The target is an acylphosphatase from Chitinophagaceae.

Target sequence: MTTTHLLISGKVQGVFYRISAKKMADQLGVKGWIRNTPDGNVEALLQGDQDIINRFIAWCKKGPDGAQVSSVQVATKDNTALLTAASFEIVS

Starting nanobody, numbered sequentially along the chain: EVQLVESGGGLVQAGESLRLSCAASGSTSGIQVWGWYRQPPGKQREGVAAIYISGGIQYAESVKGRFAISKANAKNTVYLQMNSLRPEDTAVYYCKVLTTSGSYWGQGTQVTVSS

In silico complex, binder last:
């Protein structure tokens, strides 16, 4: 179990990014959350096996049709669980 | 490299409050997550609260409604306001940050709550 934090920049709000990400996370078995940020970006916390997290990140770099992802900043993975999630949720 | 210095720990009575501070220095521009952890006597370290670069906040259930995490960006400092303290909150409290290049811990500050 690893935890990975993402900051996703670009044209990523108002393009169904979070809903599409939840569908992908549910298909892959990724837990955590995703939210829009006040400055126009998307933020996510990912929990799961490293292989599944890597596949989700690869999807995040493209996003859904209509998104224009300019960067995905990936924080160093953390094996010390801060707080655990039961599912993948859209938080706002 | 990021250096973290916690402060504000001490001995208090149950029901009182403490405010912990964590000052970050060094290469702080890459920090994405600020977290507080604690290690109670004889137990494993556990997560307490997190604040994310976008302002999102999470708490452990045991501290919800009593503890508040906040961040002063201009000072590169994260705070943990601990209200209505209980003896089970007794622990060494640690600050941790996650960055794009590594994760970093502070040295810890002791909080002791007597009944």
């Amino acid at each position: 179990m690893t935890t990975t934090h993402l900051l996703i920049s670009g044209k990523v709000q108002g393009v169904f990014y979070r809903i599409s990400a939840k569908k992908m996370a549910d298909q892959l078995g990724v837990k955590g959350w995703i939210r829009n940020t006040p400055d126009g970006n998307v933020e996510a916390l990912l929990q799961g096996d490293q292989d599944i997290i890597n596949r989700f990140i690869a999807w995040c770099k493209k996003g859904p049709d209509g998104a224009q992802v300019s960067s995905v900043q990936v924080a160093t993975k953390d094996n010390t669980a801060l707080l655990t999630a039961a599912s993948f949720e859209i938080v706002s | 490299e990021v250096q973290l210095v916690e402060s504000g720990g001490g001995l208090v009575q149950a029901g009182e409050s403490l405010r912990l501070s964590c000052a970050a220095s060094g290469s702080t521009s890459g920090i994405q997550v600020w977290g507080w952890y604690r290690q109670p006597p004889g137990k494993q370290r556990e997560g307490v609260a997190a604040i994310y670069i976008s302002g999102g906040i999470q708490y452990a259930e045991s501290v919800k409604g009593r503890f508040a995490i906040s961040k002063a960006n201009a000072k590169n400092t994260v705070y943990l306001q601990m209200n209505s303290l209980r003896p089970e909150d007794t622990a060494v409290y640690y600050c941790k940050v996650l960055t794009t290049s590594g994760s970093y811990w502070g040295q810890g500050t002791q909080v002791t709550v007597s009944s």

All structures and binding outcomes described here came from computation, and none was measured.

The first candidate was G56P/Y59K/L98H. In the binder's CDR2, G56 and Y59 had only grazed target R35 and L83, respectively, while L98 in CDR3 had rested against target D78. The set was predicted to diminish binding greatly and gave no reliable binding geometry. Proline may have strained CDR2, but the three effects could not be separated. The starting nanobody remained the parent sequence, the best design so far and the base for further replacements.

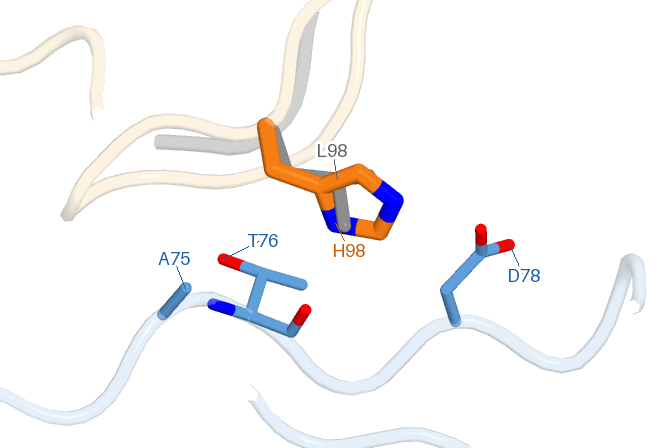
L98H is overlaid on the parent's pose near target A75, T76 and D78, with the old side chain gray, the new one orange and target residues blue. The close-ups each come from a single predicted structure, whose polar contacts are dashed; the text follows the consensus of the predictions, so the two can differ.

Next came S54V/T100D. Binder S54 had hydrogen-bonded to target R35 and E43 and touched T37, while binder T100 had skimmed target V74 through T76. A large drop in affinity was expected, and the complex could not be modelled with confidence. Valine has no hydroxyl to offer the two charged residues, which may have contributed.

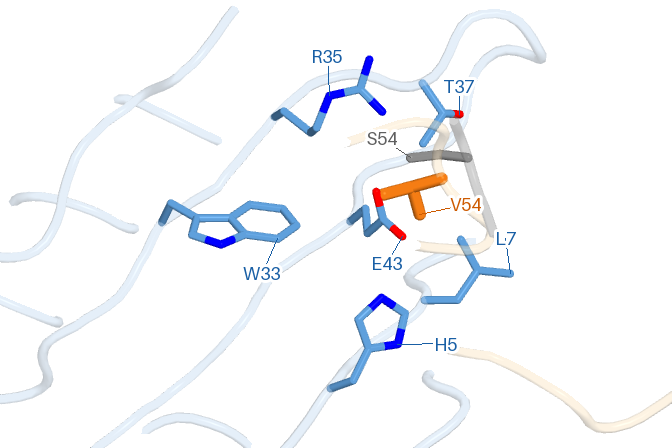
S54V is overlaid on the parent's pose beside target R35, T37 and E43.

L98F/T100S changed two CDR3 residues, the leucine against target D78 and the threonine near target V74 through T76. It was predicted to destabilize the complex severely. No convincing placement emerged, so crowding by the rigid phenyl ring was only a guess at the cause.

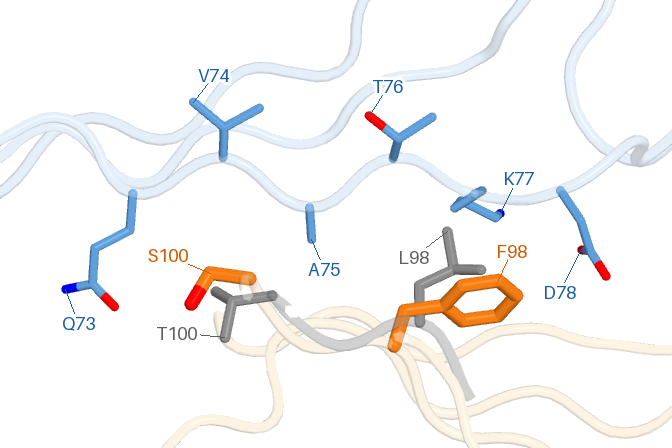
L98F/T100S is shown along target Q73 through D78.

L98T/T99N replaced the same leucine and its neighbor, whose backbone had hydrogen-bonded to target T76. This pair was expected to reduce affinity sharply and left the binding mode unresolved. Asparagine could in principle make the same backbone bonds, so a change in loop shape or the loss of leucine packing seemed plausible.

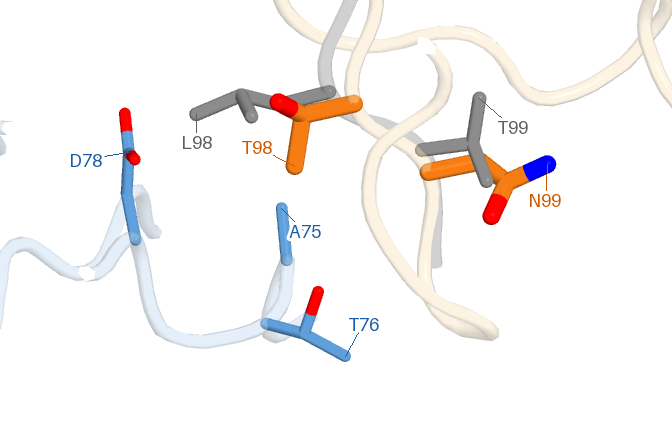
L98T/T99N appears with target A75, T76 and D78.

G55D/G56Y replaced two CDR2 glycines. G55 had made no lasting contact, and G56 had only brushed target R35. The candidate was predicted to boost binding greatly and became the parent sequence. Binder Y56 lay against target W33, R35 and V91, while D55 found no steady partner. Elsewhere, binder Q32 gained a hydrogen bond to target Q73, and binder Y52 lost its packing on target E43. The tyrosine was the likelier contributor, since its ring suits tryptophan, valine and the flat end of arginine, though neither replacement was tried alone.

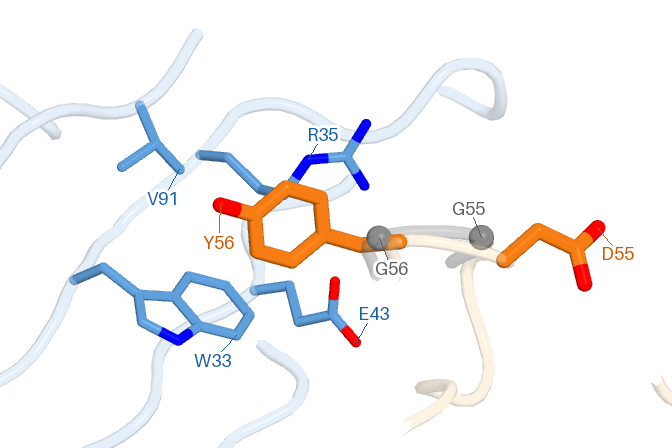
G55D/G56Y is shown with target W33, R35, E43 and V91.

In Q32R/Y52F/Y56F, the CDR1 glutamine had hydrogen-bonded to target H5 and Q73 and touched A75. Binder Y52 had sat against target H5, W33 and L45, and binder Y56 against target W33, R35 and V91. The combination was predicted to diminish binding. Both phenylalanines kept their packing partners. R32 bonded to target H5 and touched L7 and A75, but lost Q73. Binder I53 also reached target L7, while binder S54 left target T37. Lost hydrogen bonding at position 32 or the missing tyrosine hydroxyls could have been responsible.

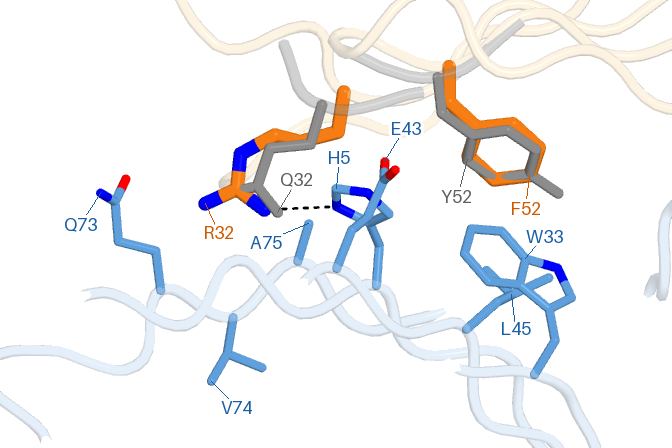
Q32R and Y52F are shown among target H5, W33, L45, Q73 and A75.

Y52V/S54G/Y56N shrank three CDR2 residues: both tyrosines that had packed against target W33, and the serine bonded to target R35 and E43. Affinity was expected to fall steeply, and no dependable model of the complex resulted. Removing two rings and the serine hydroxyl probably left the loop too little to grip with.

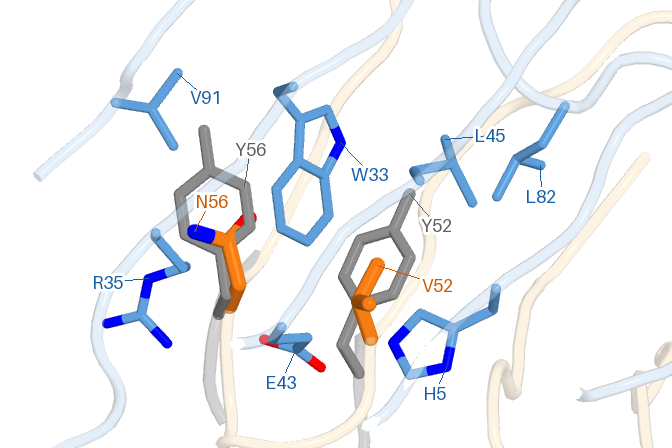
Y52V and Y56N are overlaid on the parent's pose near target H5, W33, R35, L45 and V91.

L98R/G102S altered CDR3, where L98 now only skimmed target A75 and T76, and G102 lay lightly against target T76. It was predicted to destabilize the complex. R98 nevertheless formed a salt bridge with target D78, bonded to the target backbone at T3 and T76, and packed against A75 and T76. Binder S102 stayed peripheral. These contacts did not explain the loss, although desolvating and immobilizing an arginine can cost more than its bonds return.

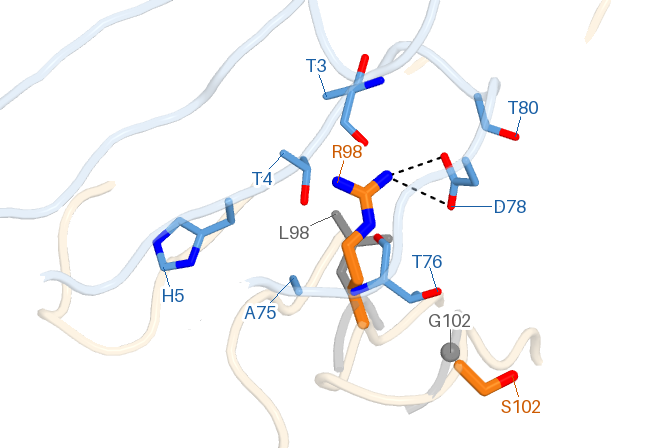
L98R/G102S is shown with target T3, A75, T76 and D78.

I57T/Y59R lay at the far end of CDR2, where I57 had no regular target partner and Y59 just reached target L83. The pair was expected to enhance affinity and was carried forward. T57 still made no steady contact, and R59 only grazed the same leucine, so the contacts offered no explanation. An indirect effect on loop conformation was one possibility.

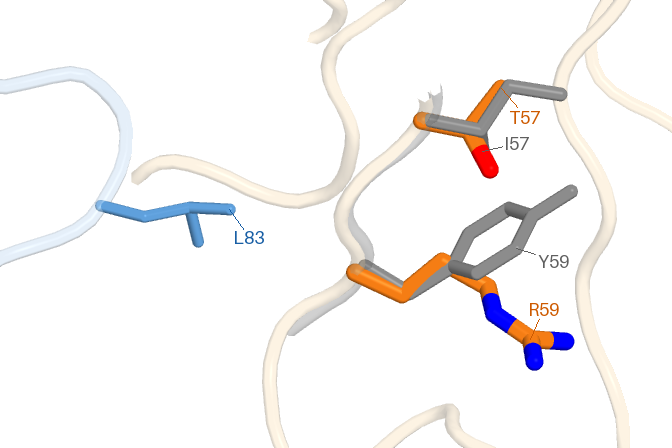
I57T/Y59R appears beside target L83.

G30N/Q32R/G35A reworked CDR1. G30 had lacked a steady contact, Q32 had bonded to target H5 and Q73 and touched A75, and G35 had brushed target L82. Predicted to stabilize the complex, this candidate became the parent sequence. R32 packed against target H5 and bonded to Q73, while binder N30 and A35 added no firm contacts. Binder Y37 moved its hydrogen bond from the backbone of target T80 to that of A81, binder L98 shifted from target D78 to A75 and T76, and binder Y52 left target H5. Since Q32R had also appeared in a losing candidate, the gain may have come from replacing flexible glycines and subtly reseating the binder.

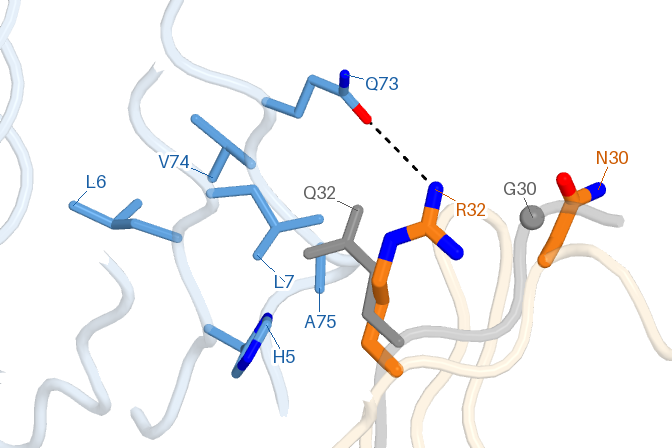
Q32R and G30N are shown with target H5, L7, Q73 and A75.

S54G/R59T/L98K exchanged the serine bonded to target R35 and E43, the arginine near target L83, and the leucine on target A75 and T76. It was predicted to diminish binding substantially. K98 made a salt bridge with target D78, but G54 only grazed target R35, T59 only brushed target L82, and binder Y37 lost its bond to target A81. The new charge pair apparently could not offset the missing hydrogen bonds.

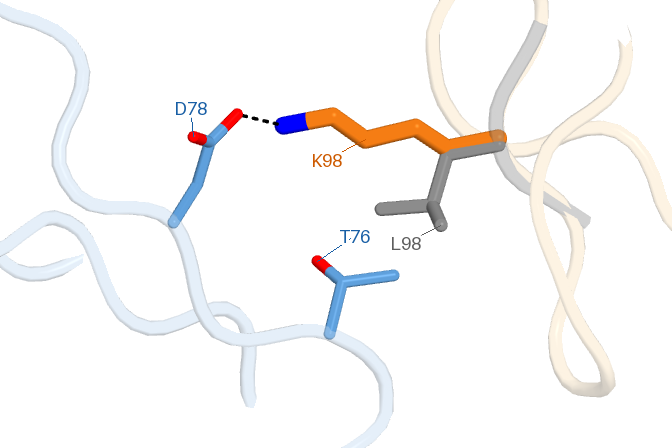
L98K is shown near target T76 and D78, with the parent overlaid on the candidate's pose.

S54G/Y56W/G102S changed that serine again, along with the tyrosine on target W33, R35 and V91 and the glycine beside target T76. The prediction was a far less stable complex. W56 kept the tyrosine's partners, S102 remained marginal, and G54 bonded to target R35 and E43 through its backbone. With the partners so similar, the cause was unclear. Glycine may have loosened the loop, or tryptophan may have fitted less well.

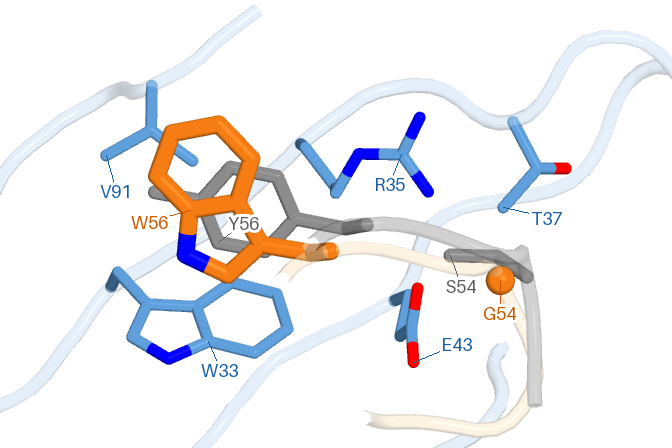
Y56W and S54G appear with target W33, R35, E43 and V91.

S54G/K96G removed the same serine side chain and a CDR3 lysine that had formed a salt bridge with target D78 and a hydrogen bond with T80. This was expected to reduce affinity greatly. G54 bonded only to target R35, and G96 had no steady partner. Binder L98 and S103 picked up target K77, but the backbone pairing of binder T99 with target T76 disappeared, as did the bond from binder Y37 to target A81. The lysine may therefore have helped hold CDR3 in register.

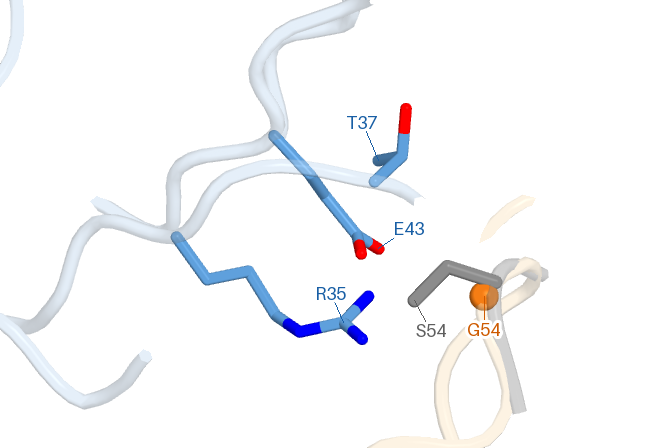
S54G is shown beside target R35, T37 and E43.

In R32Q/Y56R/T99S, the old arginine had contacted target H5 and Q73, the tyrosine had covered target W33, R35 and V91, and the threonine had paired with the backbone of target T76. Binding was predicted to weaken markedly. Q32 bonded to target H5 and Q73, S99 preserved the backbone pairing, and R56 reached the tyrosine's partners. Placing a positive charge against target R35 was a plausible penalty, though it was not isolated.

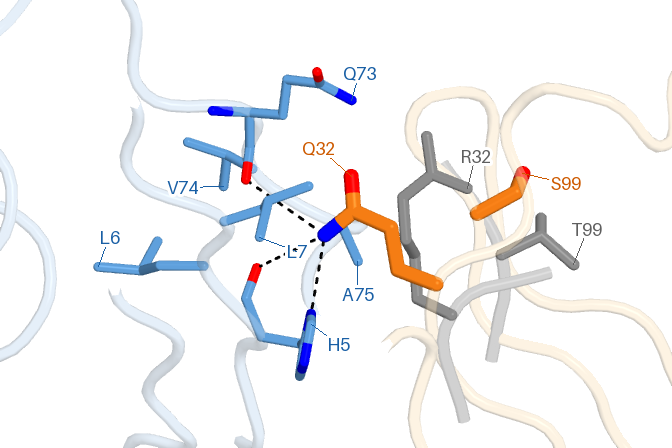
R32Q and T99S are shown with target H5, L7, Q73 and A75.

Y52T/G102W replaced the ring lying on target W33 and L45 and the glycine next to target T76. The pair was predicted to destabilize the complex strongly. T52 still touched target W33 and gained a hydrogen bond to E43, but no longer reached L45, while binder W102 made no lasting contact. A small polar residue seemed a poor substitute for aromatic packing, and tryptophan may also have disturbed CDR3.

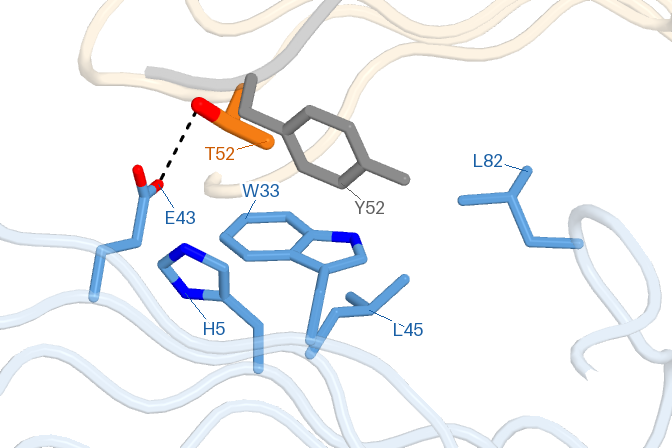
Y52T appears among target H5, W33, E43 and L45.

Q58F/K96R/G102L involved the CDR2 glutamine bonded to target W33, the lysine holding target D78 and T80, and the glycine near target T76. Much lower affinity was expected, and the binder could not be placed reliably. Phenylalanine cannot reproduce glutamine's side-chain hydrogen bond, and arginine presents its charge in a different shape from lysine, but any of the three replacements could have been responsible.

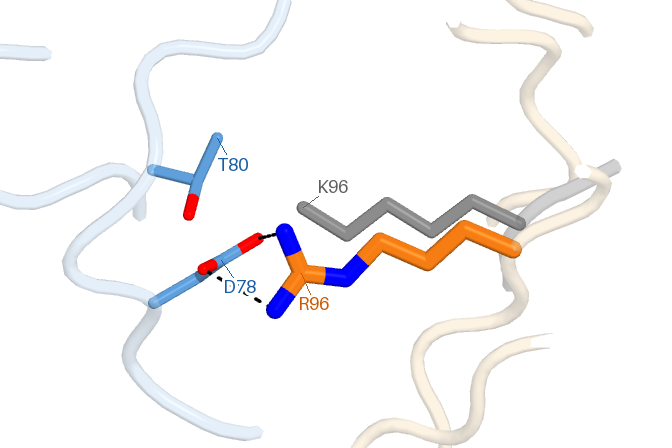
K96R is shown with target D78 and T80.

Y52H/R59T changed the tyrosine on target W33 and L45 and the arginine bordering target L83. It was predicted to diminish binding severely. H52 bonded to and packed against target W33 without reaching L45, and binder T59 stayed peripheral. The whole binder shifted, bringing its R32 into a salt bridge with target E43, while its V33, A50 and S54 lost their respective contacts with target H5, L82 and R35. The larger ring at position 52 may have helped set the binder's orientation.

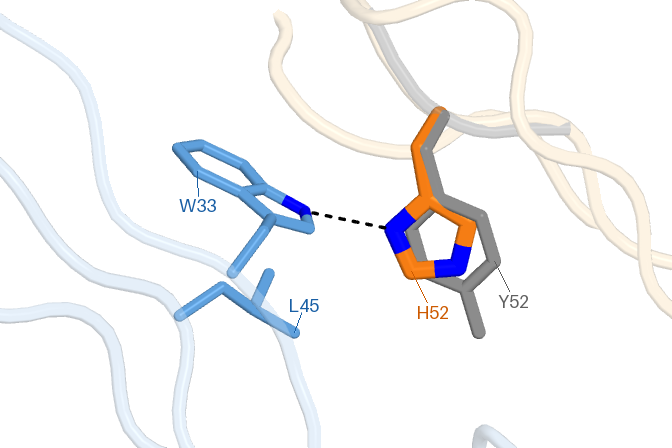
Y52H is shown near target W33 and L45, with the parent overlaid on the candidate's pose.

R32M/Y56I put aliphatic residues in place of the arginine at target H5 and Q73 and the tyrosine at target W33, R35 and V91. A large loss of complex stability was predicted. M32 spread over target H5, L6, L7 and A75 without bonding to Q73, and binder I56 kept the tyrosine's partners. Among other shifts, binder Y37 and A50 both came off target L82. The extra nonpolar contact at position 32 apparently did not compensate for that loss or for the missing ring.

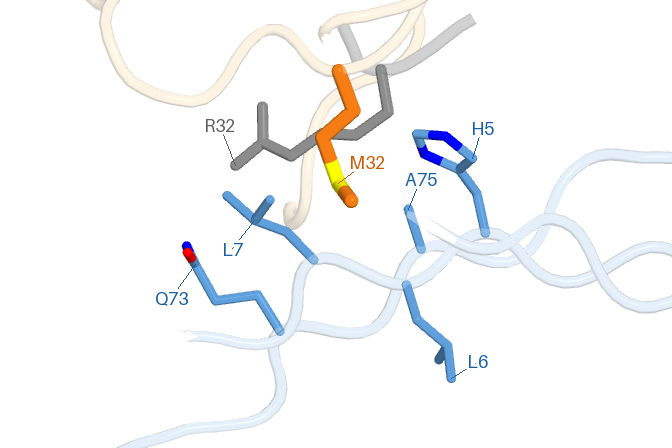
R32M appears with target H5, L6, L7, Q73 and A75.

A50L/Y56K enlarged the CDR2 alanine resting on target L82 and replaced the tyrosine on target W33, R35 and V91. It was expected to reduce affinity drastically and yielded no trustworthy arrangement. Leucine may have crowded target L82, and lysine may have been repelled by target R35.

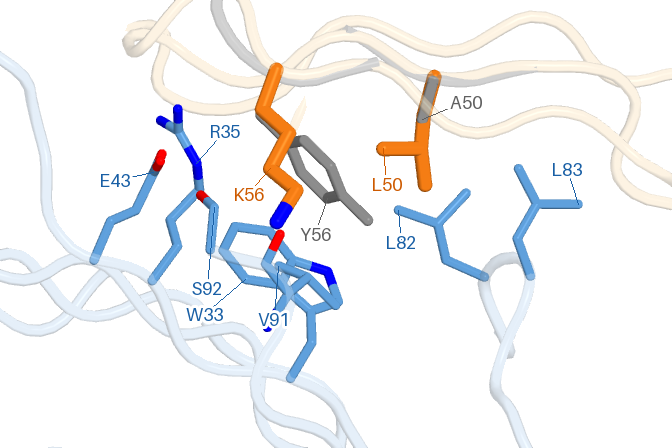
A50L/Y56K is overlaid on the parent's pose near target W33, R35, L82 and V91.

The best design overall was G30N/Q32R/G35A/G55D/G56Y/I57T/Y59R, which had a confidently modelled interface and was predicted to bind far better than the starting nanobody.

Final sequence: EVQLVESGGGLVQAGESLRLSCAASGSTSNIRVWAWYRQPPGKQREGVAAIYISDYTQRAESVKGRFAISKANAKNTVYLQMNSLRPEDTAVYYCKVLTTSGSYWGQGTQVTVSS

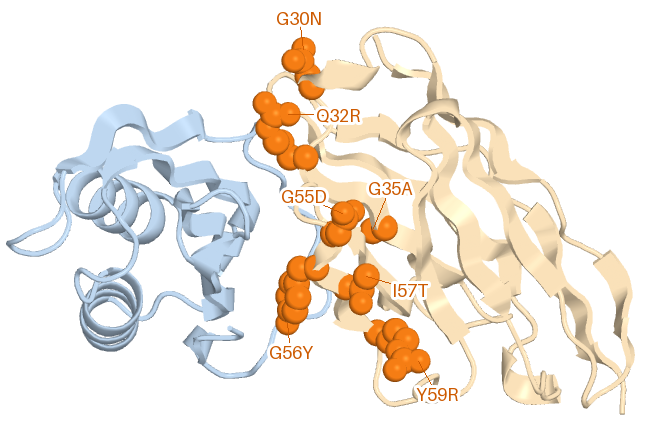
The final complex is shown with the target pale blue, the binder pale orange and the side chains that differ from the start as orange spheres.

Against this target, the predictions favored a CDR2 with tyrosine at 52, on target W33 and L45, and tyrosine at 56, on target W33, R35 and V91. They also favored a small hydroxyl at binder 54 for target R35 and E43, glutamine at 58 for target W33, and a small residue at 50 for target L82. In CDR3, the preferred arrangement had K96 paired with target D78, L98 on target A75 and T76, and the T99 backbone bonded to target T76. Binder R32 and V33 covered target H5, with the arginine also bonding to target Q73, while framework Y37 and W105 met the target loop around T80.

The predictions disfavored candidates that removed S54, shrank Y52, put a positive or aliphatic residue at 56, or replaced K96, L98 or G102, even when a new salt bridge appeared. Because every candidate combined replacements, these preferences for individual positions remained inferences.